Tuning a helical minibinder against a bacterial helix-turn-helix protein

An asparagine in a loop, surrounded by aspartates and glutamates, sits at the heart of the site studied here. It belongs to the target, a bacterial HTH cro/C1-type domain-containing protein. All structures and outcomes below are computed predictions, not measurements.

Target sequence: MTVAHKPRLTEELLNRLLATDKIDAYLNEEHIVDHDLTDYLRALLDTHDLKRAAVARESGLNATVVYDIFSGKSRPGRDHAIMLSIGLNCDLRETQRLLRLAGVSELWCKQRRDAIIIWCIEHGFDLAATDDELQRLGERPLLQSK

Starting design: QYYYSSGSERTRYLLRRLRRLARRIRRRAARGEPDPEDYEELARVYLKLVERGYRFNYEDPDYYYMYRYLKEYMQ

This is the structural model for those sequences.
Amino acid sequence: MTVAHKPRLTEELLNRLLATDKIDAYLNEEHIVDHDLTDYLRALLDTHDLKRAAVARESGLNATVVYDIFSGKSRPGRDHAIMLSIGLNCDLRETQRLLRLAGVSELWCKQRRDAIIIWCIEHGFDLAATDDELQRLGERPLLQSK
Amino acid sequence: QYYYSSGSERTRYLLRRLRRLARRIRRRAARGEPDPEDYEELARVYLKLVERGYRFNYEDPDYYYMYRYLKEYMQ
């Protein structure tokens, strides 16, 4: 995997797609490719200068679960994918791409729980701080594992 | 300042990690539950940034509190 390109948000991509006169230009300039989750996860480790052990500690996921996800042995559920993005120190653009590659719904700012998570990601909150905000606002925390 | 495309991105993510650690330290201290491992990790991330040639602006509030935490912990 080459160096990971910073992903665009889905709405930004849609706007650019709708504005283009030529589909070929959009496909070439936006680097539209099909990548599997494990390729992206390994690129994130390299780009973010992280090791899988640190990701496990920061995500709150069991190390075996993290290893299985990185090797492609299992796919994360949505909350585990969000926790993994936090453990990888992802920004929103990277989180949304990770969720799409995991085959789960992206965070949606019109969903109350998702809006809180988006806000926490953009303010650099770790898992514990994100769960504090979720609980304070009456939403289900991430760390309930599954 | 050193400017490589991938090097610049790694510096940005190290800085993001540094801020996250500073927030964690502050939150745990406010709860009376400091964790020495947080300070050790902060020092490790700080050293990686220095090794990459990053020059901290210690008048920036984001980095001033980081410096203060490291100074207090190392005394």
């Amino acid at each position: 995997m080459t160096v990971a390109h910073k992903p665009r948000l889905t709405e930004e991509l849609l706007n650019r797609l709708l504005a283009t006169d030529k589909i070929d230009a959009y496909l070439n300039e936006e680097h539209i490719v099909d990548h599997d989750l494990t390729d992206y996860l390994r690129a994130l480790l390299d780009t973010h200068d992280l090791k899988r052990a640190a990701v496990a500690r920061e995500s709150g996921l069991n190390a075996t679960v993290v290893y299985d996800i990185f090797s492609g042995k299992s796919r994360p559920g949505r909350d585990h994918a969000i926790m993994l993005s936090i453990g990888l120190n992802c920004d929103l653009r990277e989180t949304q791409r990770l969720l799409r590659l995991a085959g789960v719904s992206e965070l949606w700012c019109k969903q109350r729980r998702d809006a809180i998570i988006i806000w926490c990601i953009e303010h650099g909150f770790d898992l514990a701080a994100t769960d504090d905000e979720l609980q304070r606002l009456g939403e289900r925390p991430l760390l309930q594992s599954k | 300042q050193y400017y490589y495309s991938s090097g610049s991105e790694r510096t940005r993510y190290l800085l993001r990690r540094l801020r996250r650690l500073a927030r964690r330290i502050r939150r745990r201290a406010a709860r009376g539950e400091p964790d020495p491992e947080d300070y050790e990790e902060l020092a490790r991330v700080y050293l990686k940034l220095v090794e990459r040639g990053y020059r901290f602006n210690y008048e920036d509030p984001d980095y001033y509190y980081m410096y203060r935490y490291l100074k207090e912990y190392m005394q």

The 75-residue binder meets that asparagine, Asn89, with its arginine-rich first helix. Each variant is built on the best design so far and compared with it. Mutations always refer to the binder.

We begin with p.Tyr13His + p.Arg27Gln. Tyr13 rests against target Thr47, His48 and Glu94 and hydrogen-bonds to Glu94 and, through backbone, Asn89. Arg27 lies against target Ala129 and forms a salt bridge with Asp132. Due to these mutations, the predicted interaction is undermined. The variant cannot be placed reliably on the target. Glutamine cannot supply a salt bridge, a plausible cause, though His13 may contribute.

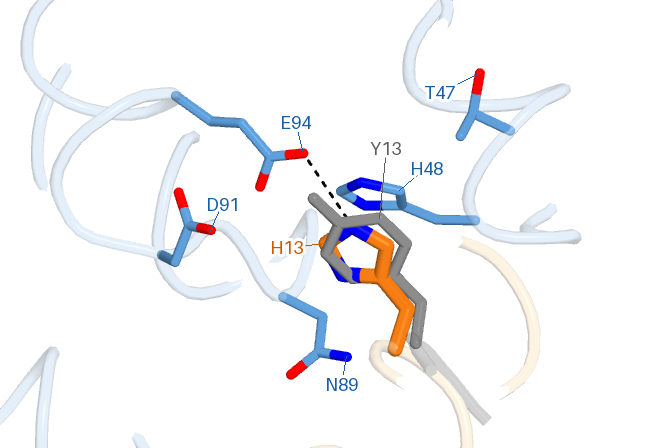
p.Tyr13His near target Thr47, His48 and Glu94, with the old side chain gray, the new one orange and target residues blue. Dashes in these pictures mark polar contacts in a single prediction; only those that persist from model to model count as bonds in the text.

Next comes p.Glu9Gln + p.Arg24Met. Glu9 only grazes target Ala4, Lys6 and Thr47, while Arg24 forms salt bridges with target Glu58 and Asp126. Our model suggests that the pair greatly hinders recognition of the target. No dependable binding geometry emerges. Methionine is long but uncharged, so it probably leaves those carboxylates without a partner.

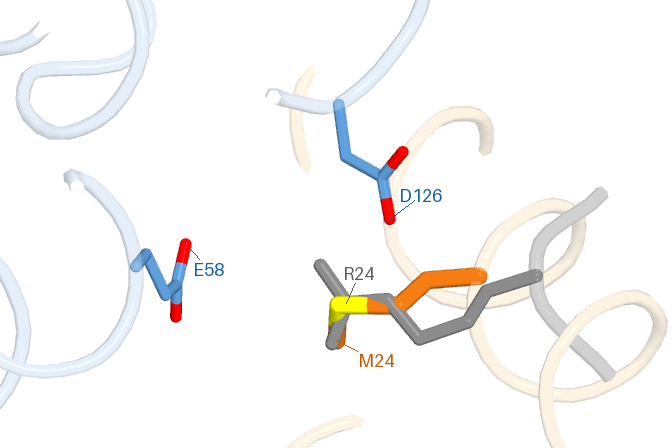
p.Arg24Met beside target Glu58 and Asp126.

In p.Arg10Ala + p.Arg20Lys, Arg10 starts out bonded to the carboxylate and backbone of target Asp46. Arg20 hydrogen-bonds to the backbone of target Ile86 and Phe125 and leans on Ile86, Asn89 and Asp126. The variant is predicted to roughly match the best design so far, which stays in place. Ala10 loses touch with the target, but Lys20 bonds to Asn89 and the Ile86 backbone and meets Gly124, while binder Arg12 gains a salt bridge to Asp91. Neither original arginine seems essential.

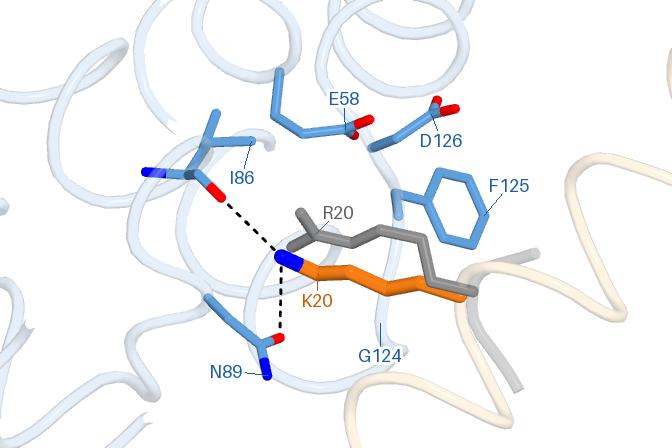
p.Arg20Lys among target Ile86, Asn89, Gly124 and Phe125.

The variant p.Arg16Met + p.Arg24Glu alters Arg16, which hydrogen-bonds to the backbone of target Asn89, Cys90 and Ile121, along with the acid-bridging Arg24. With these mutations, affinity will probably decrease sharply. The model finds no convincing placement. Methionine cannot donate side-chain hydrogen bonds, and Glu24 would face like charges, so either could be responsible.

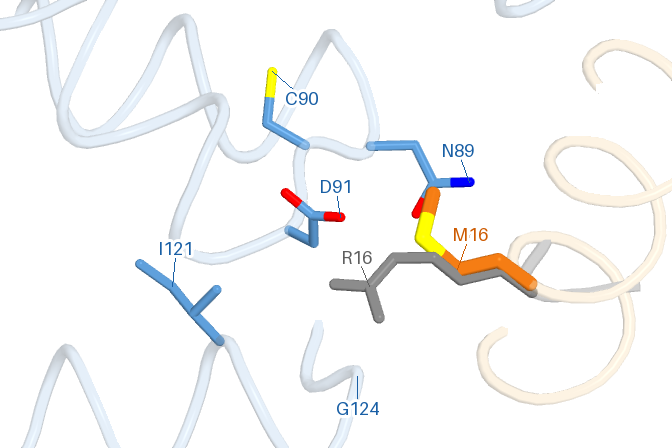
p.Arg16Met, laid onto the earlier design's pose, near target Asn89, Cys90 and Ile121.

With p.Arg10Lys + p.Arg20Ile, we return to the arginines that hold target Asp46 and the Ile86 and Phe125 backbone. From what the model says, the pair likely has little effect on binding, and it is not kept. Lys10 bonds to the Asp46 backbone and touches Thr47, and Ile20 settles against Gly124. The binder shifts, its Tyr13 giving up Thr47 and Glu94 for more contact with Asn89. Gains and losses may cancel.

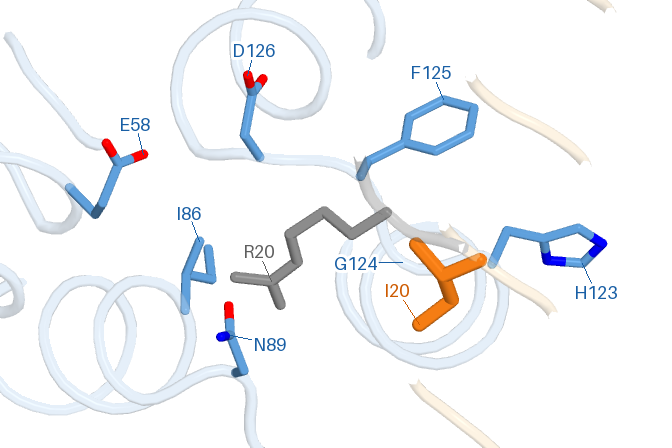
p.Arg20Ile near target Ile86, Asn89, Gly124 and Phe125.

Now p.Arg16Lys + p.Arg24Glu replaces the arginines bonded to the target's Asn89, Cys90 and Ile121 backbone and to Glu58 and Asp126. Due to this pair, the modelled interaction is severely undermined, and the binder's position becomes uncertain. Keeping a positive charge at 16 is not enough here. Lysine lacks arginine's broad array of donors, but the charge reversal at 24 could suffice as an explanation.

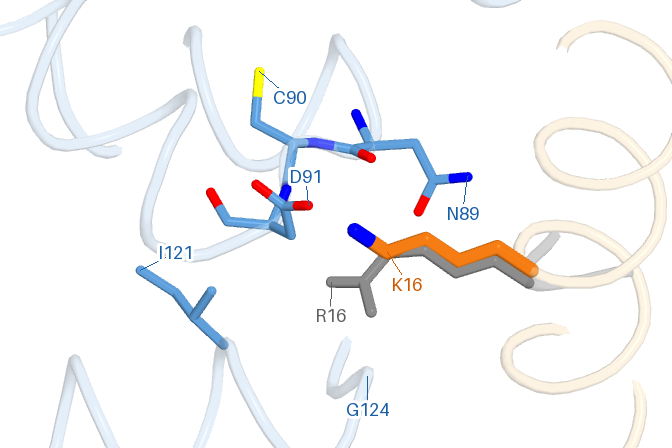
p.Arg16Lys, laid onto the earlier design's pose, near target Asn89, Cys90 and Ile121.

In p.Arg20Lys + p.Arg24Phe, the old residues reach the target's Ile86 and Phe125 backbone and its Glu58 and Asp126 carboxylates, respectively. Our model suggests that the change strongly hinders recognition. No trustworthy complex results. Since Lys20 was tolerated earlier, suspicion falls on Phe24, a nonpolar ring between acids.

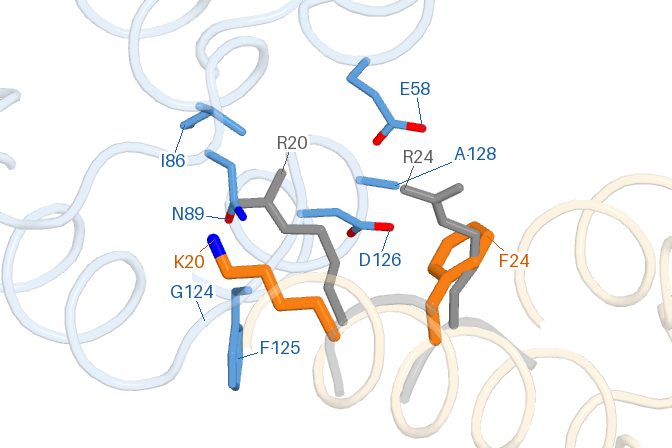
p.Arg20Lys + p.Arg24Phe, laid onto the earlier design's pose, near target Glu58, Ile86, Phe125 and Asp126.

The combination p.Tyr13Trp + p.Arg24Gln changes the ring lying against target Thr47, His48 and Glu94 and the arginine paired with Glu58 and Asp126. It is predicted to underperform the best design so far by a wide margin. Again the placement is unreliable. Glutamine is polar but neutral, and tryptophan may add crowding.

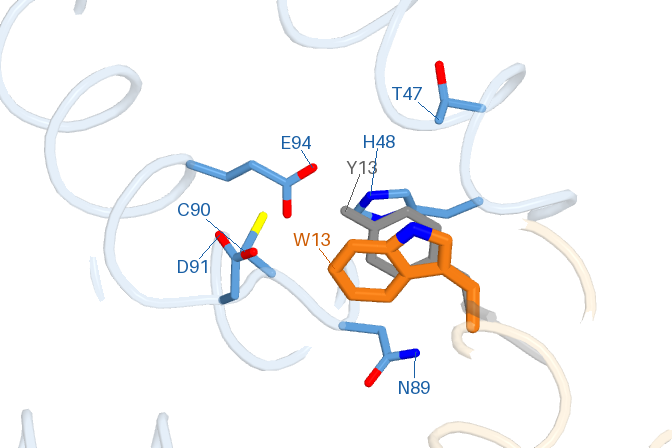
p.Tyr13Trp near target Thr47, His48, Asn89 and Glu94.

Consider p.Ser6Ala + p.Arg17Asp. Ser6 has no lasting target contact, and Arg17 only brushes target Leu50, Glu58 and Asn89. In the event of these mutations, affinity will probably fall steeply. The model cannot settle on a complex. Aspartate near Glu58 would be repelled, suggesting that charge matters even where contact is light.

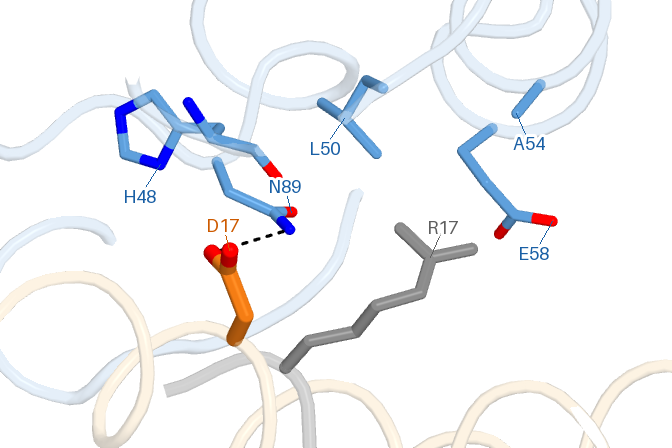
p.Arg17Asp near target Leu50, Glu58 and Asn89.

In p.Tyr13Ala + p.Arg20Ile, the binder gives up the tyrosine beside target Thr47, His48 and Glu94 and the arginine bonded to the Ile86 and Phe125 backbone. From what the model says, this likely enhances binding, and both mutations are carried forward. Ala13 touches His48, and Ile20 nestles against Asn89 and Gly124. The binder shifts, its Arg16 lying against Cys90 and Ile121 and its Arg17 gaining a salt bridge to Glu58. Ile20 brought no gain alongside Lys10, so a smaller residue at 13 may help the helix seat, although Ala13 is not tested alone.

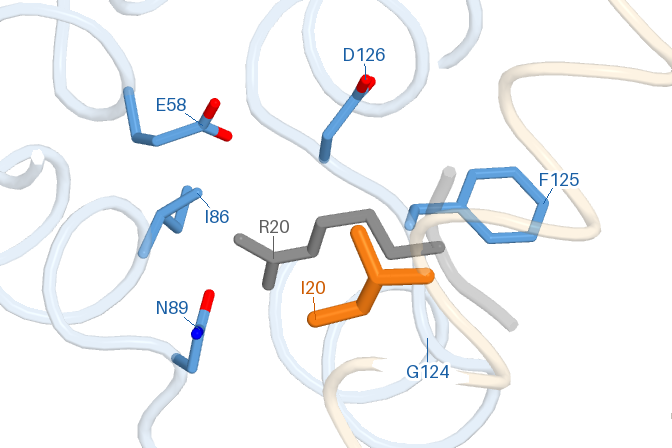
p.Arg20Ile near target Glu58, Asn89 and Gly124.

On this new base comes p.Arg19Gln + p.Arg23Asn. Arg19 skims target Glu122, His123 and Gly124, while Arg23 bonds to the His123 backbone and rests on Phe125. Due to the pair, the predicted interaction is reinforced, and it becomes the best design so far. Gln19 hydrogen-bonds to the Glu122 backbone and lies along His123 and Gly124, and Asn23 keeps the His123 bond. After another shift, binder Ala13 also reaches Thr47. Shorter amides seem to suit this exposed backbone, where hydrogen bonding needs no charge.

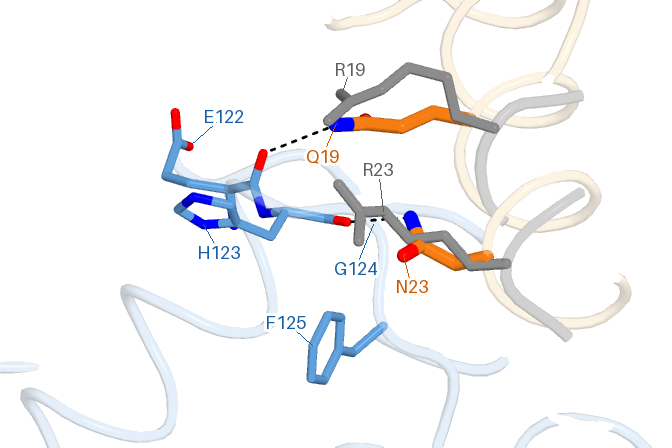
p.Arg19Gln + p.Arg23Asn beside target Glu122, His123, Gly124 and Phe125.

Next is p.Arg17Glu + p.Arg24Phe. Both arginines now pair with target Glu58, with Arg17 also bonding to Asn89 and Arg24 to Asp126. Our model suggests that the mutations badly hinder recognition. No credible arrangement remains, probably because Glu58 loses its positive partners and faces another acid.

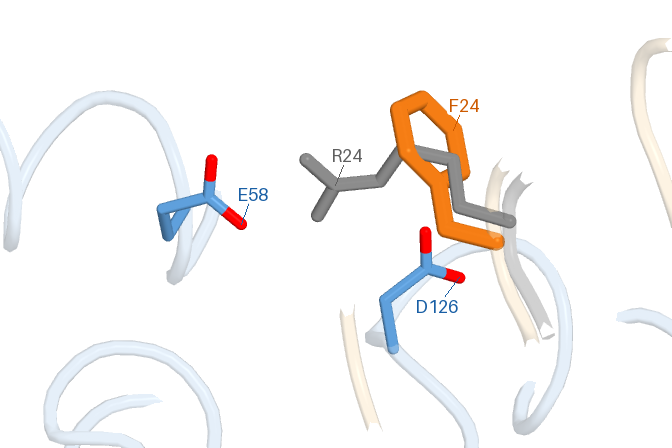
p.Arg24Phe, laid onto the earlier design's pose, beside target Glu58 and Asp126.

The variant p.Arg17Trp + p.Arg24Gln replaces the same arginines around target Glu58, Asn89 and Asp126. It is predicted to underperform the best design so far. Trp17 leans on Leu50 and Gln24 hydrogen-bonds to Asp126, but their salt bridges are gone, and binder Gln19 loses its packing with His123. Neutral contacts appear to be only a partial substitute for charge pairing here.

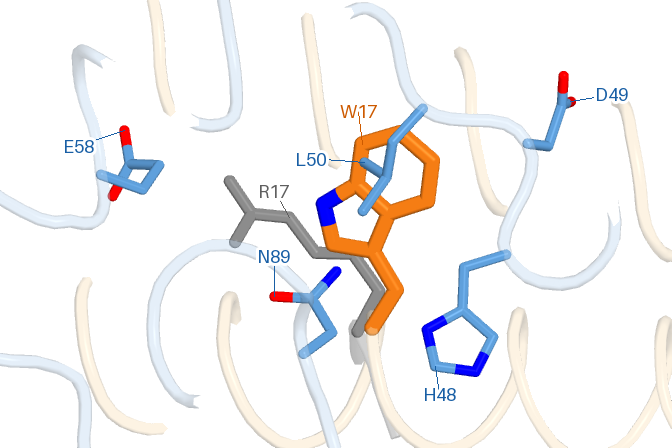
p.Arg17Trp near target Leu50, Glu58 and Asn89.

In p.Glu9Thr + p.Arg10Lys, Glu9 begins by grazing target Thr47, and Arg10 by forming a salt bridge with Asp46. With these changes, affinity will probably stay about the same, and they are not kept. Both new residues touch Thr47, and Lys10 bonds to the Asp46 backbone. This edge of the interface seems accommodating.

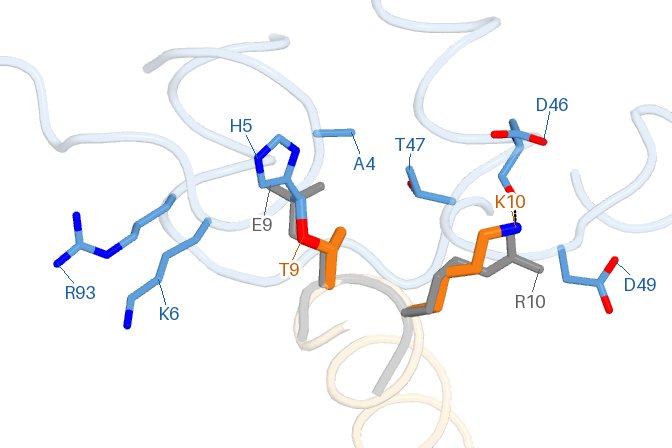
p.Glu9Thr + p.Arg10Lys near target Asp46 and Thr47.

The pair p.Gly7Glu + p.Asp62Leu changes residues in the first and third helices, neither in steady contact with the target. From what the model says, it likely enhances binding, and it is carried forward. The new residues also stay clear of the target, so contacts do not explain the gain. Glutamate and leucine favor helices more than glycine and aspartate do, which might steady the binder.

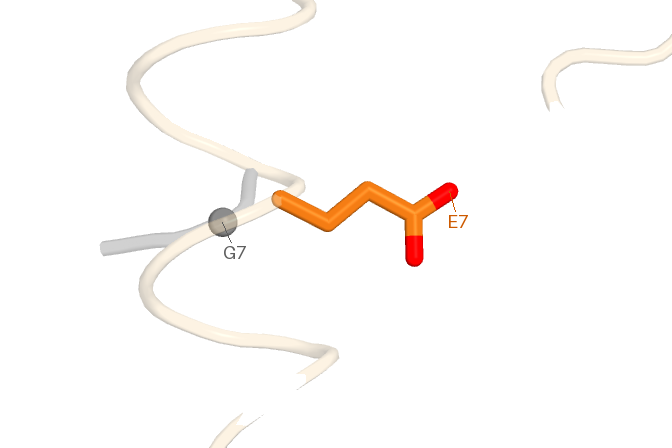
p.Gly7Glu, with no target residue close enough to be drawn.

In p.Tyr2His + p.Glu9Arg, Tyr2 sits in a loop without steady target contact, and Glu9 just reaches target Thr47. The predicted interaction is essentially undisturbed by the pair, which is set aside. His2 stays free, Arg9 still only grazes Thr47, and binder Arg10 takes over from Ala13 against that threonine. Position 9 may be too peripheral for its charge to matter.

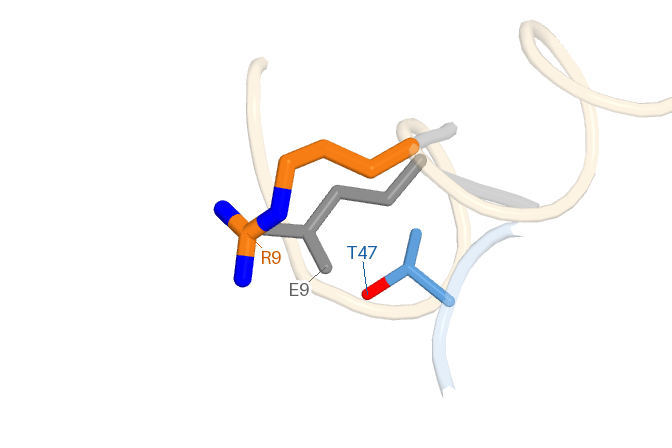
p.Glu9Arg beside target Thr47.

Then comes p.Ser8Gly + p.Met74Leu, at first- and third-helix positions with no persistent target contact. Our model suggests that this does not appreciably affect recognition, and the best design so far stands. Neither replacement engages the target, consistent with the lack of change.

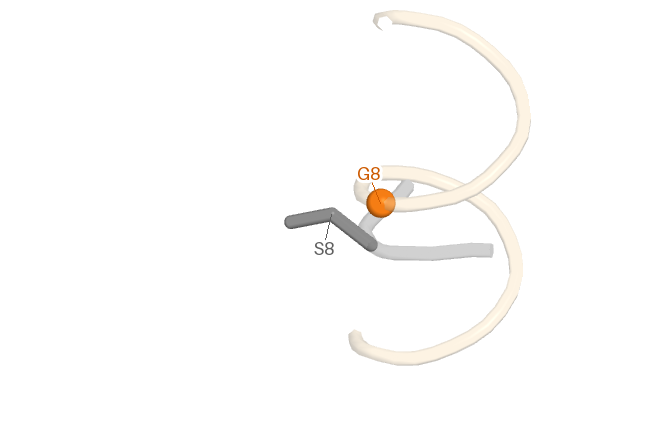
p.Ser8Gly, with no target residue close enough to be drawn.

In p.Ile20Ser + p.Lys48Ala, Ile20 starts against target Asn89 and Gly124, and Lys48, in the binder's second helix, forms a salt bridge with target Asp49. The variant is predicted to fall far short of the best design so far. Ser20 hydrogen-bonds to Asn89 and the Gly124 backbone, but Ala48 has no lasting contact, and binder Arg17 loses Glu58 and Asn89. The new bonds apparently cannot repay the lost bulk and charge pairing, though the mutations' effects cannot be separated.

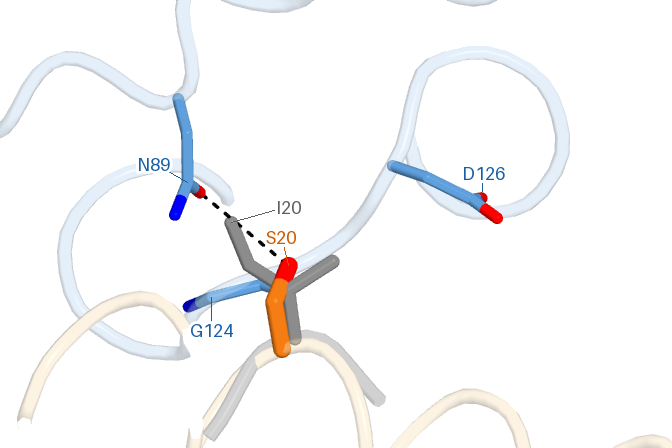
p.Ile20Ser near target Asn89, Gly124 and Asp126.

The overall best design carries p.Gly7Glu + p.Tyr13Ala + p.Arg19Gln + p.Arg20Ile + p.Arg23Asn + p.Asp62Leu. It is predicted to bind far better than the start, with a confidently modelled interface.

Final design: QYYYSSESERTRALLRRLQILANRIRRRAARGEPDPEDYEELARVYLKLVERGYRFNYEDPLYYYMYRYLKEYMQ

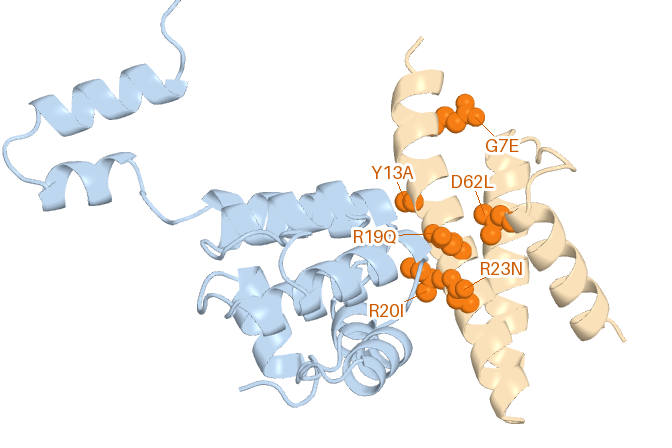
The final complex, with the target pale blue, the binder pale orange and side chains that differ from the start as orange spheres.

For this target, the predictions favor a helix that meets acids with positive charge. Binder Arg24 pairs with target Glu58 and Asp126, Arg17 with Glu58 and Arg27 with Asp132, while Lys48 reaches Asp49 from the second helix. Arg16 supplies hydrogen bonds to the target backbone at Asn89, Cys90 and Ile121. Arg10 pairs with Asp46 but appears replaceable.

Between these charges, the predictions favor compact residues: alanine at 13 against target Thr47 and His48, isoleucine at 20 against Asn89 and Gly124, and amides at 19 and 23 along the backbone from Glu122 to Gly124. They argue against acids at 17 or 24, any replacement tried for Arg24, and shrinking 20 to serine while removing Lys48. Because every variant pairs mutations, each single-position preference remains an inference.